Target, the archaeal large ribosomal subunit protein eL33: MKGAVISIRRGLKRQYPNQAILVIKGVNSFNEACRLIGRKVILTLNSNKRIIGKIIRAHGKKGKVIARFRKPLPGQVIGTKVEIL

Starting antibody Fv, heavy and light variable domains: VH: QVQLVQSGAEVKKPGSSVKVSCKASGGSLYDYYTSWVRQAPGQGLEWMGGILHFVDYTNYAQKFQGRVTITADESSAYMELSSLRSEDTAVYYCATYKPGTNFYIFHYWGQGTLVTVSS VL: DIQMTQSPSTLSASVGDRVTITCRASQNIYDNLAWYQQKPGKAPNLLIYKASTLHTGVPSRFSGSGSGTEFTLTISSLQPDDLATYYCQQGIDDPTFGQGTKVEVK

Structure prediction before any mutation:
């Protein structure tokens, strides 16, 4: 499944540097997003390095998800393509 | 290096709609997050919204929510602004990012499209 | 919305002067800041992104600094070609621009 990073997750006073909000092609509802919880996410950097993560939560009502990655995400990650396995 | 080419200037009456197009010269915008930014005469820059067609993602500035519709096909992006008022007289730019950077950073800009709203 | 405030709104300087423009964000944007130059009648051009990274082809007299909420664009030696309006823009969320700084060369 194809997706993209659209934001880094933030709280009121802090950022969660290893968590990102994703959009996923064809996933447009809360119920569809919920079915993806636990799925593996691969973020591929321009250097061809891969950062592995997992969908941990649905985000909002329009099919977005939150993914937690094994490492803090590098700066300028917004717009990076991901693959959902 | 991306060159963005926009549709020509338009004159519109209040209450009508306008649709401006943006195309990458010799390429496709399918994989590119494409934004629309406007500038009223003598004023600053104002982001309106953008589209990443690859994943069917659109987002809009709150100010324009409900009046702006941003769409795309394989080669081009489009911005439609409805219920036009005289305050919508502006130059409308499309802009896109360089892959590997933040897609909200506008590396490449179209030439601009003047939209004039007058009775 | 993240508000971006530039200072000053206008400035006039002589060729060779060091020029500094300040941009402040209403909340922490880390390094997600860009600077644009716009000459009269033309589209904006990217100067700097990621707060301090110079865009390809931009003269080395331009530099950017800052992080968090306070950022600076510096022109080390103002040239006649630098007559323009300069905008800062945050890209951590839905983009917003500063109101612009018009630079006039004496």
């Amino acid at each position: 499944m194809k997706g993209a990073v659209i934001s880094i997750r933030r709280g009121l006073k802090r950022q969660y540097p290893n968590q990102a909000i994703l959009v996923i092609k064809g996933v447009n509802s809360f119920n569809e997003a919920c079915r993806l919880i636990g799925r593996k996410v691969i973020l591929t950097l321009n250097s061809n390095k891969r950062i592995i993560g997992k969908i941990i939560r649905a985000h909002g009502k329009k099919g977005k998800v939150i993914a937690r990655f094994r490492k803090p995400l590098p700066g300028q990650v917004i717009g990076t393509k991901v693959e959902i396995l | 290096q991306v060159q963005l080419v926009q549709s020509g200037a338009e004159v519109k009456k209040p209450g009508s709609s306008v649709k401006v197009s943006c195309k990458a010269s010799g390429g496709s915008l399918y994989d590119y997050y494409t934004s629309w930014v406007r500038q009223a005469p003598g004023q600053g820059l104002e982001w309106m919204g953008g589209i990443l067609h690859f994943v069917d993602y659109t987002n809009y500035a709150q100010k324009f929510q409900g009046r702006v519709t941003i769409t795309a096909d394989e080669s081009s992006a489009y911005m439609e602004l409805s219920s036009l008022r005289s305050e919508d007289t502006a130059v409308y730019y499309c802009a896109t990012y360089k892959p590997g950077t933040n897609f909200y950073i506008f590396h490449y800009w179209g030439q601009g499209t003047l939209v004039t709203v007058s009775s | 919305d993240i508000q971006m405030t530039q200072s000053p709104s206008t400035l006039s300087a002589s060729v060779g002067d060091r020029v500094t423009i300040t941009c402040r964000a209403s909340q922490n944007i880390y390094d997600n800041l860009a600077w644009y130059q716009q000459k009269p009648g033309k589209a904006p051009n990217l100067l700097i992104y990621k707060a301090s990274t110079l865009h390809t082809g931009v003269p080395s007299r331009f530099s950017g600094s800052g992080s968090g909420t306070e950022f600076t664009l510096t022109i080390s030696s103002l040239q006649p070609d630098d007559l323009a309006t300069y905008y800062c823009q945050q890209g951590i969320d839905d983009p917003t621009f500063g109101q612009g700084t018009k630079v006039e060369v004496k």

The site spans the target's strand residues Lys2 to Ile6, Val23, Gly79 and Lys81, helical Gly75 and Gln76, and nearby loop residues including Arg10, Lys25 and Ile78. At the start, heavy Phe54, Val55 and Tyr57 in CDR-H2 lie against the strands. Heavy Phe103 in CDR-H3 packs on Ile6, Ile78 and Gly79 and makes a backbone-to-backbone hydrogen bond with Ile78. Heavy Asp31, heavy Asp56 and light Asp93 form salt bridges with Lys81, Lys25 and Arg10, respectively.

All structures and binding effects here are computed predictions, not measurements. Numbering runs sequentially along each chain, and antibody residues are marked heavy or light. Each design is built on and compared with the template, the best design so far.

Heavy F54Y with light G91T leaves predicted affinity about the same. In CDR-H2, heavy Tyr54 keeps the ring's packing on the target's Lys2 and Lys81 but loses a backbone hydrogen bond to Lys25. Light Thr91 in CDR-L3 only grazes Ile78, as glycine does. The template is unchanged.

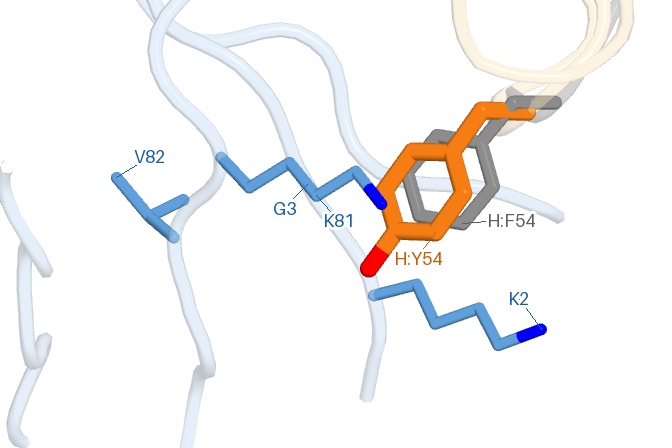
Heavy F54Y near target Lys2 and Lys81, with the old side chain gray, the new one orange and target residues blue. Only one of the repeated predictions is pictured each time, with dashes for its possible hydrogen bonds; only those that persist from model to model count as bonds in the text.

With heavy H53N and V55Q, both in CDR-H2, predicted affinity falls sharply. Heavy His53 hardly reaches the target, but Val55 rests on Gly3, Val23 and Lys25, a patch that may suit a compact nonpolar group better than glutamine. No reliable pose emerges to support that inference.

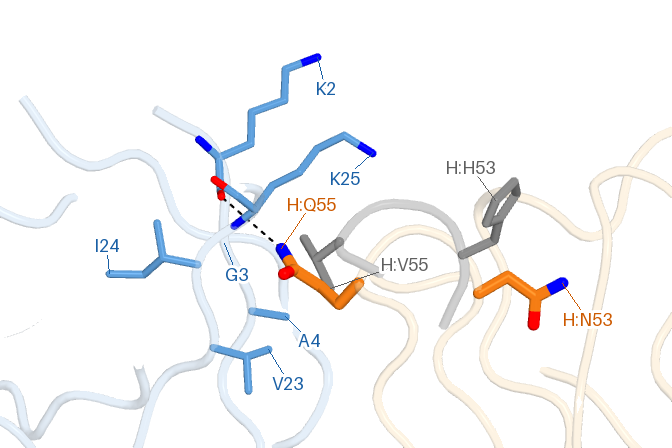
Heavy V55Q and H53N near target Gly3, Val23 and Lys25.

The design carrying heavy L52F and light I92Y is predicted to bind far worse. Heavy Leu52 in CDR-H2 only skims the target's Ala4, and light Ile92 in CDR-L3 skims Arg10, Gln15 and Ile78. Where the new rings would settle is uncertain, so contacts cannot explain the loss.

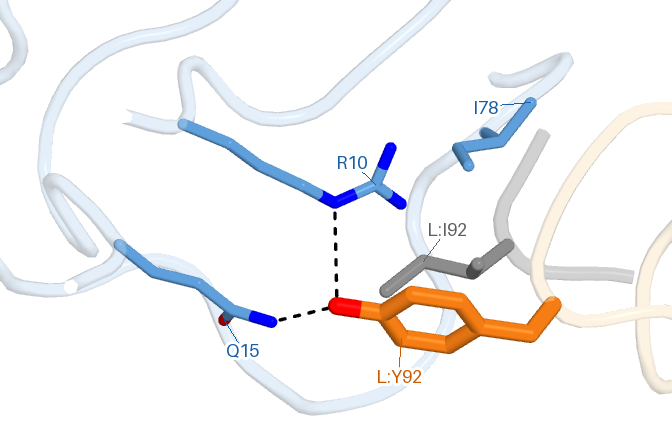
Light I92Y near target Arg10, Gln15 and Ile78.

Pairing light I92Y with heavy T101H underperforms in silico. Light Tyr92 packs on the target's Ile8, Arg10, Gln15 and Gly75 and hydrogen-bonds to Gln15, while heavy His101 in CDR-H3 gains a hydrogen bond to Asn46. These additions may not repay the losses elsewhere, which include heavy Asp56's salt bridge and heavy Asn102's bond to Gln76.

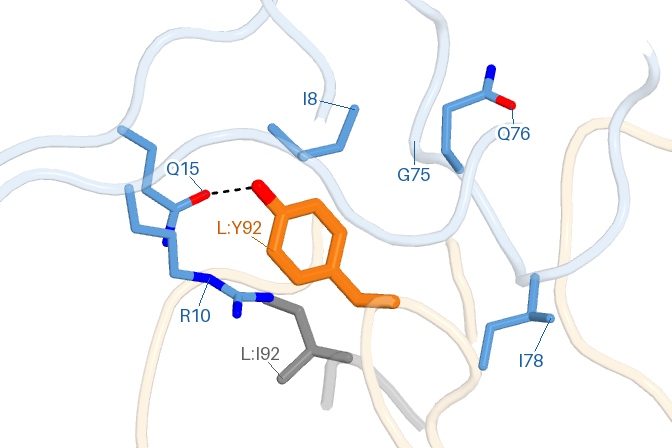
Light I92Y among target Ile8, Arg10, Gln15 and Gly75.

Predicted affinity decreases with heavy N102S and light Y30S. Neither serine holds the target, whereas heavy Asn102 bonds to Gln76 and light Tyr30 in CDR-L1 to Gln15. Heavy Phe103 also loses its Ile6 packing and its backbone bond with Ile78, suggesting that CDR-H3 has loosened.

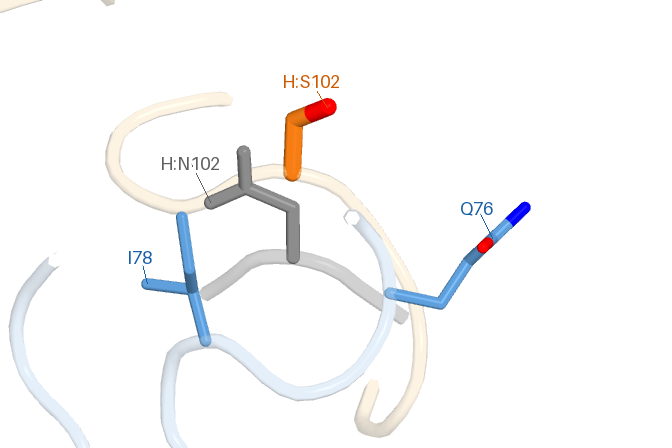
Heavy N102S beside target Gln76 and Ile78.

Heavy G100L plus light Y30N is predicted to bind much worse. Replacing a nearly untouched glycine in CDR-H3, heavy Leu100 packs on the target's Thr80 and makes a backbone hydrogen bond to Asn46. Light Asn30 scarcely reaches Gln15. Heavy Phe103 again loses Ile6 and the Ile78 backbone bond, perhaps because the added bulk displaces its loop.

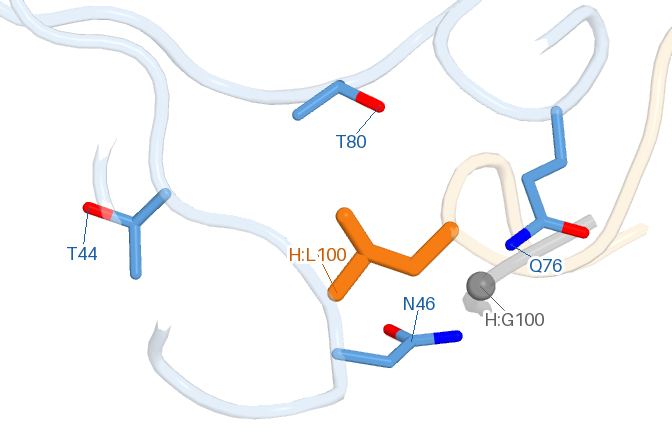
Heavy G100L near target Asn46 and Thr80.

With light N32Q and D93V, predicted affinity rises. In CDR-L1, the longer light Gln32 trades a hydrogen bond to the target's Gln76 for packing on Gly75, where the absence of a side chain allows close approach. Light Val93 in CDR-L3 gives up the Arg10 salt bridge, which may be worth little because exposed charges are already well solvated. Neither edit can be credited alone, and both enter the template.

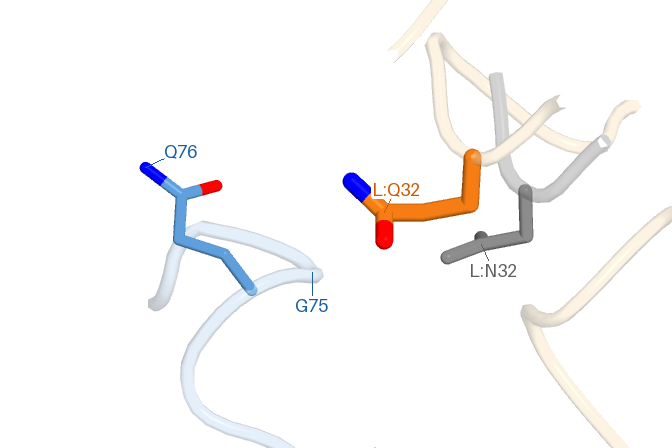
Light N32Q beside target Gly75 and Gln76.

Heavy T101S together with light Y30L outperforms the template in silico. Heavy Ser101, like threonine, only brushes the target's Gln76 and Ile78, and light Leu30 drops tyrosine's packing on Gln15. The benefit may be indirect: heavy Tyr104 now packs on Ile78 and light Asn28 gains a backbone hydrogen bond to Arg10, although heavy Asp56 loses its salt bridge. Both edits are carried forward.

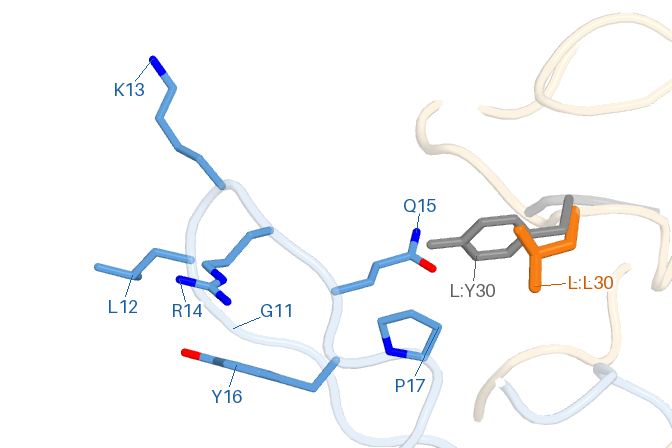
Light Y30L near the target stretch from Gly11 to Pro17.

Combining heavy L52Y and F103M makes predicted affinity fall steeply. Heavy Tyr52 improves on leucine's reach, packing on the target's Ala4 and Gly79 and hydrogen-bonding to the Gly79 backbone. Heavy Met103, however, keeps none of phenylalanine's hold on Ile6, Ile78 and Gly79, which probably outweighs that gain.

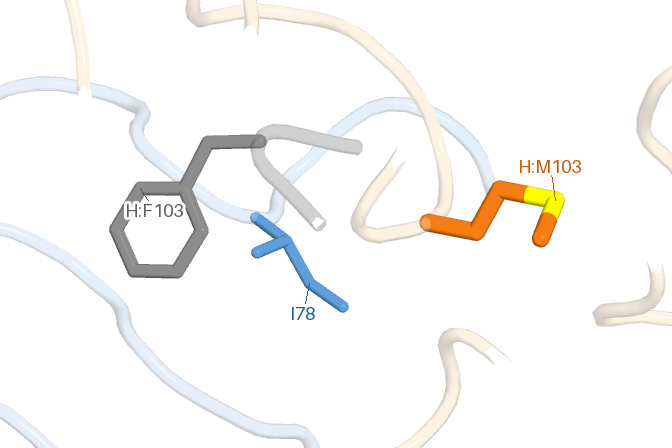
Heavy F103M near target Ile78, with the old binder laid onto the new pose.

Heavy P99L, heavy S101Q and light I92W bring a large decrease in predicted affinity. Heavy Leu99 in CDR-H3 newly packs on the target's Gly79, but heavy Gln101 and light Trp92 make only glancing contact. The pose shifts, and heavy Phe103 loses Ile6 and its Ile78 backbone bond. Three larger side chains may be more than this arrangement can accommodate.

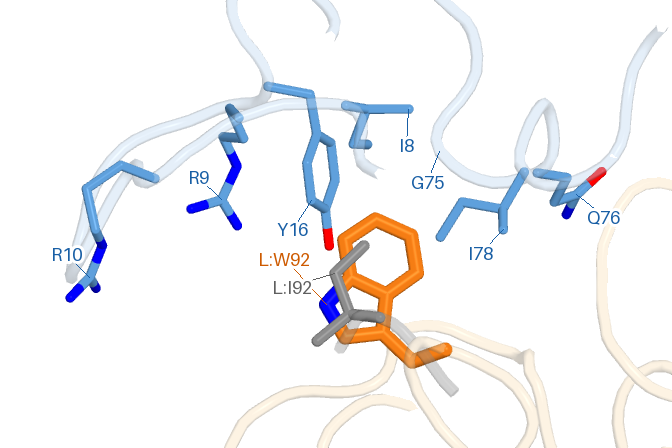
Light I92W near target Arg10, Gln76 and Ile78.

A design with heavy K98D and light Q32N is predicted to bind worse. Heavy position 98 in CDR-H3 has no lasting target contact with either charge. The shorter light Asn32 largely loses glutamine's packing on Gly75, and heavy Tyr104 leaves Ile78. Reach may matter at light 32, though an indirect effect of the charge reversal is also possible.

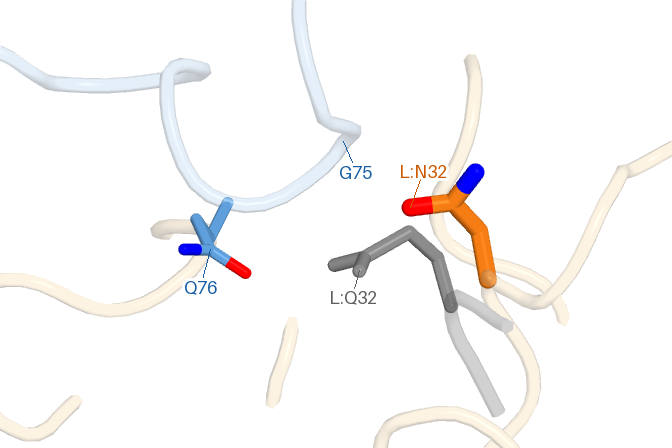
Light Q32N beside target Gly75 and Gln76.

Predicted affinity falls a long way with heavy G100T, N102Y and F103Y. Heavy Thr100 keeps the backbone bond to the target's Asn46, and Tyr102 packs on Gln76 and Val77 instead of Gln76 and Ile78. In a shifted pose, heavy Tyr103 merely brushes Gln76. Its hydroxyl may fit poorly between Ile6 and Ile78, or the bulkier neighbors may push it out.

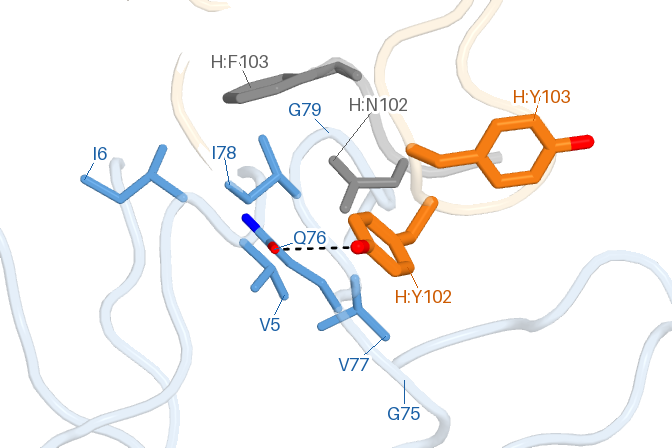
Heavy N102Y and F103Y near target Ile6, Gln76, Val77 and Ile78.

Heavy F103M with light Q32N underperforms badly in silico. The binder shifts, leaving heavy Met103 just grazing the target's Ile78 and light Asn32 away from Gly75, faintly touching Gln15. Losing both holds at once is a likely cause.

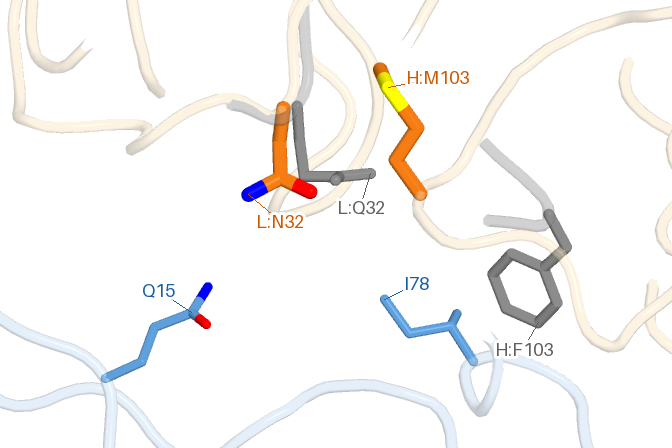
Heavy F103M and light Q32N near target Gln15 and Ile78, with the old binder laid onto the new pose.

For heavy F54L and F103H, predicted affinity decreases greatly. Heavy Leu54 still packs on the target's Lys81 but lacks the backbone bond to Lys25. The pose moves, and heavy His103 lies on Gln76 and Ile78 without Ile6, Gly79 or the backbone bond. A polar ring seems a poor match for that nonpolar spot.

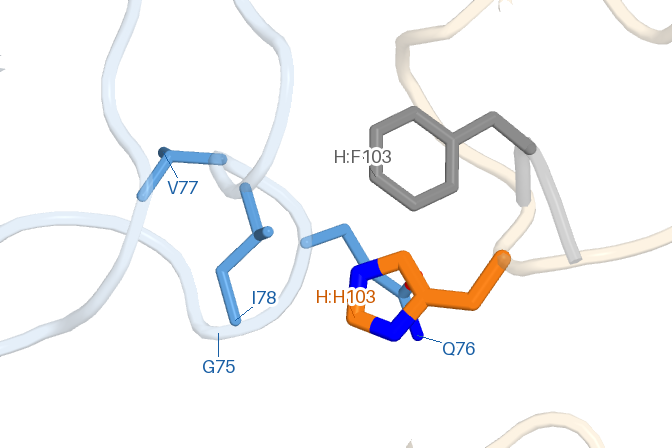
Heavy F103H near target Gln76 and Ile78, with the old binder laid onto the new pose.

Heavy N102D and F103A yield a design predicted to bind far worse. Heavy Asp102 abandons asparagine's packing on the target's Gln76 and Ile78, and Ala103 only skims Gln76. Alanine is probably too small to span Ile6 and Ile78, and a charge is costly to bury beside them.

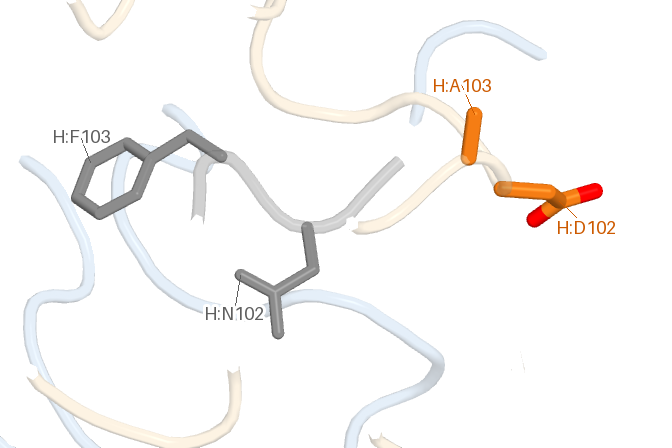
Heavy F103A and N102D, with the old binder laid onto the new pose and no target residue close enough to draw.

With heavy L52Y, Y97N and F103M, predicted affinity increases. Heavy Tyr52 again packs on the target's Ala4 and Gly79 and bonds to the Gly79 backbone. This time heavy Met103 keeps all of phenylalanine's contacts, including the Ile78 backbone bond. Only Y97N separates this design from the earlier L52Y and F103M pair, so it accounts for the difference. Heavy Asn97 in CDR-H3 has no stable target contact, but removing a tyrosine that grazes Gly79 may make room for Tyr52 and Met103 to settle together. All three edits are kept.

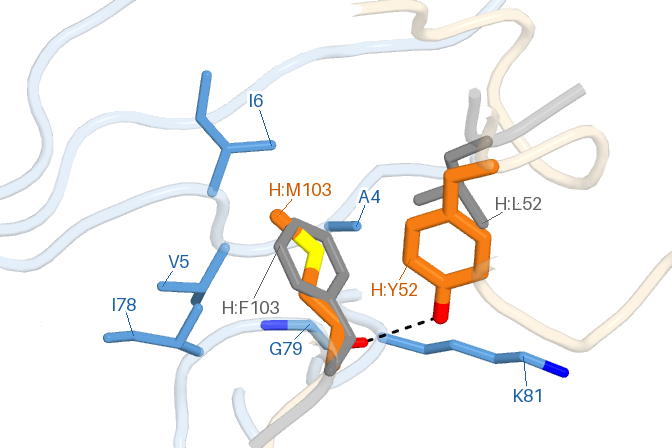
Heavy F103M and L52Y near target Ala4, Ile6, Ile78 and Gly79.

That design is the best overall, with a confidently modelled interface and a predicted affinity far above the start. It carries heavy L52Y, Y97N, T101S and F103M, and light Y30L, N32Q and D93V.

Its sequence: VH: QVQLVQSGAEVKKPGSSVKVSCKASGGSLYDYYTSWVRQAPGQGLEWMGGIYHFVDYTNYAQKFQGRVTITADESSAYMELSSLRSEDTAVYYCATNKPGSNMYIFHYWGQGTLVTVSS VL: DIQMTQSPSTLSASVGDRVTITCRASQNILDQLAWYQQKPGKAPNLLIYKASTLHTGVPSRFSGSGSGTEFTLTISSLQPDDLATYYCQQGIVDPTFGQGTKVEVK

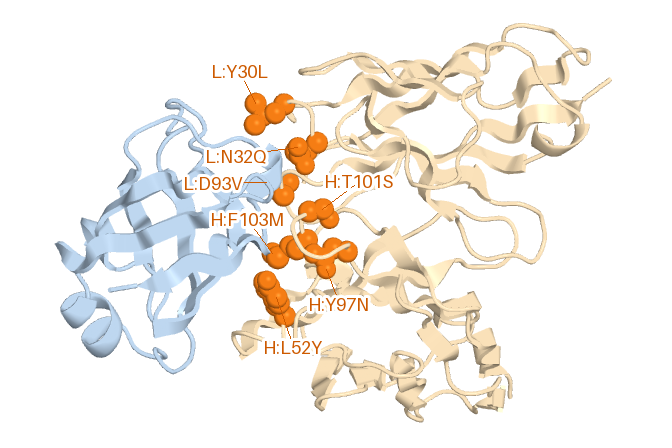
The final complex, with the target pale blue, the binder pale orange and side chains that differ from the start as orange spheres.

The predictions favor, above all, a sizeable nonpolar side chain at heavy 103 that lies on the target's Ile6, Ile78 and Gly79 and preserves the backbone bond with Ile78. Phenylalanine serves, as does methionine alongside heavy Tyr52 and Asn97. Heavy Asn102 and Tyr104 add packing around Ile78. On the strands, the favored set is heavy Tyr52 reaching Gly79, an aromatic at heavy 54 against Lys2 and Lys81, compact Val55, and Tyr57 on Ile6 and Val23. Light Gln32 covers Gly75 and Gln76.

Heavy Asp31 and Asp56 pair with Lys81 and Lys25, but the Lys25 bridge also appears in much poorer designs, and the Arg10 bridge seems dispensable. The predictions disfavor designs with small or polar residues at heavy 103, added bulk at heavy 99 to 102, or large aromatics at light 92, although these are only seen in combination with other edits. New contacts appear to be a poor trade whenever they loosen CDR-H3's hold on Ile6 and Ile78.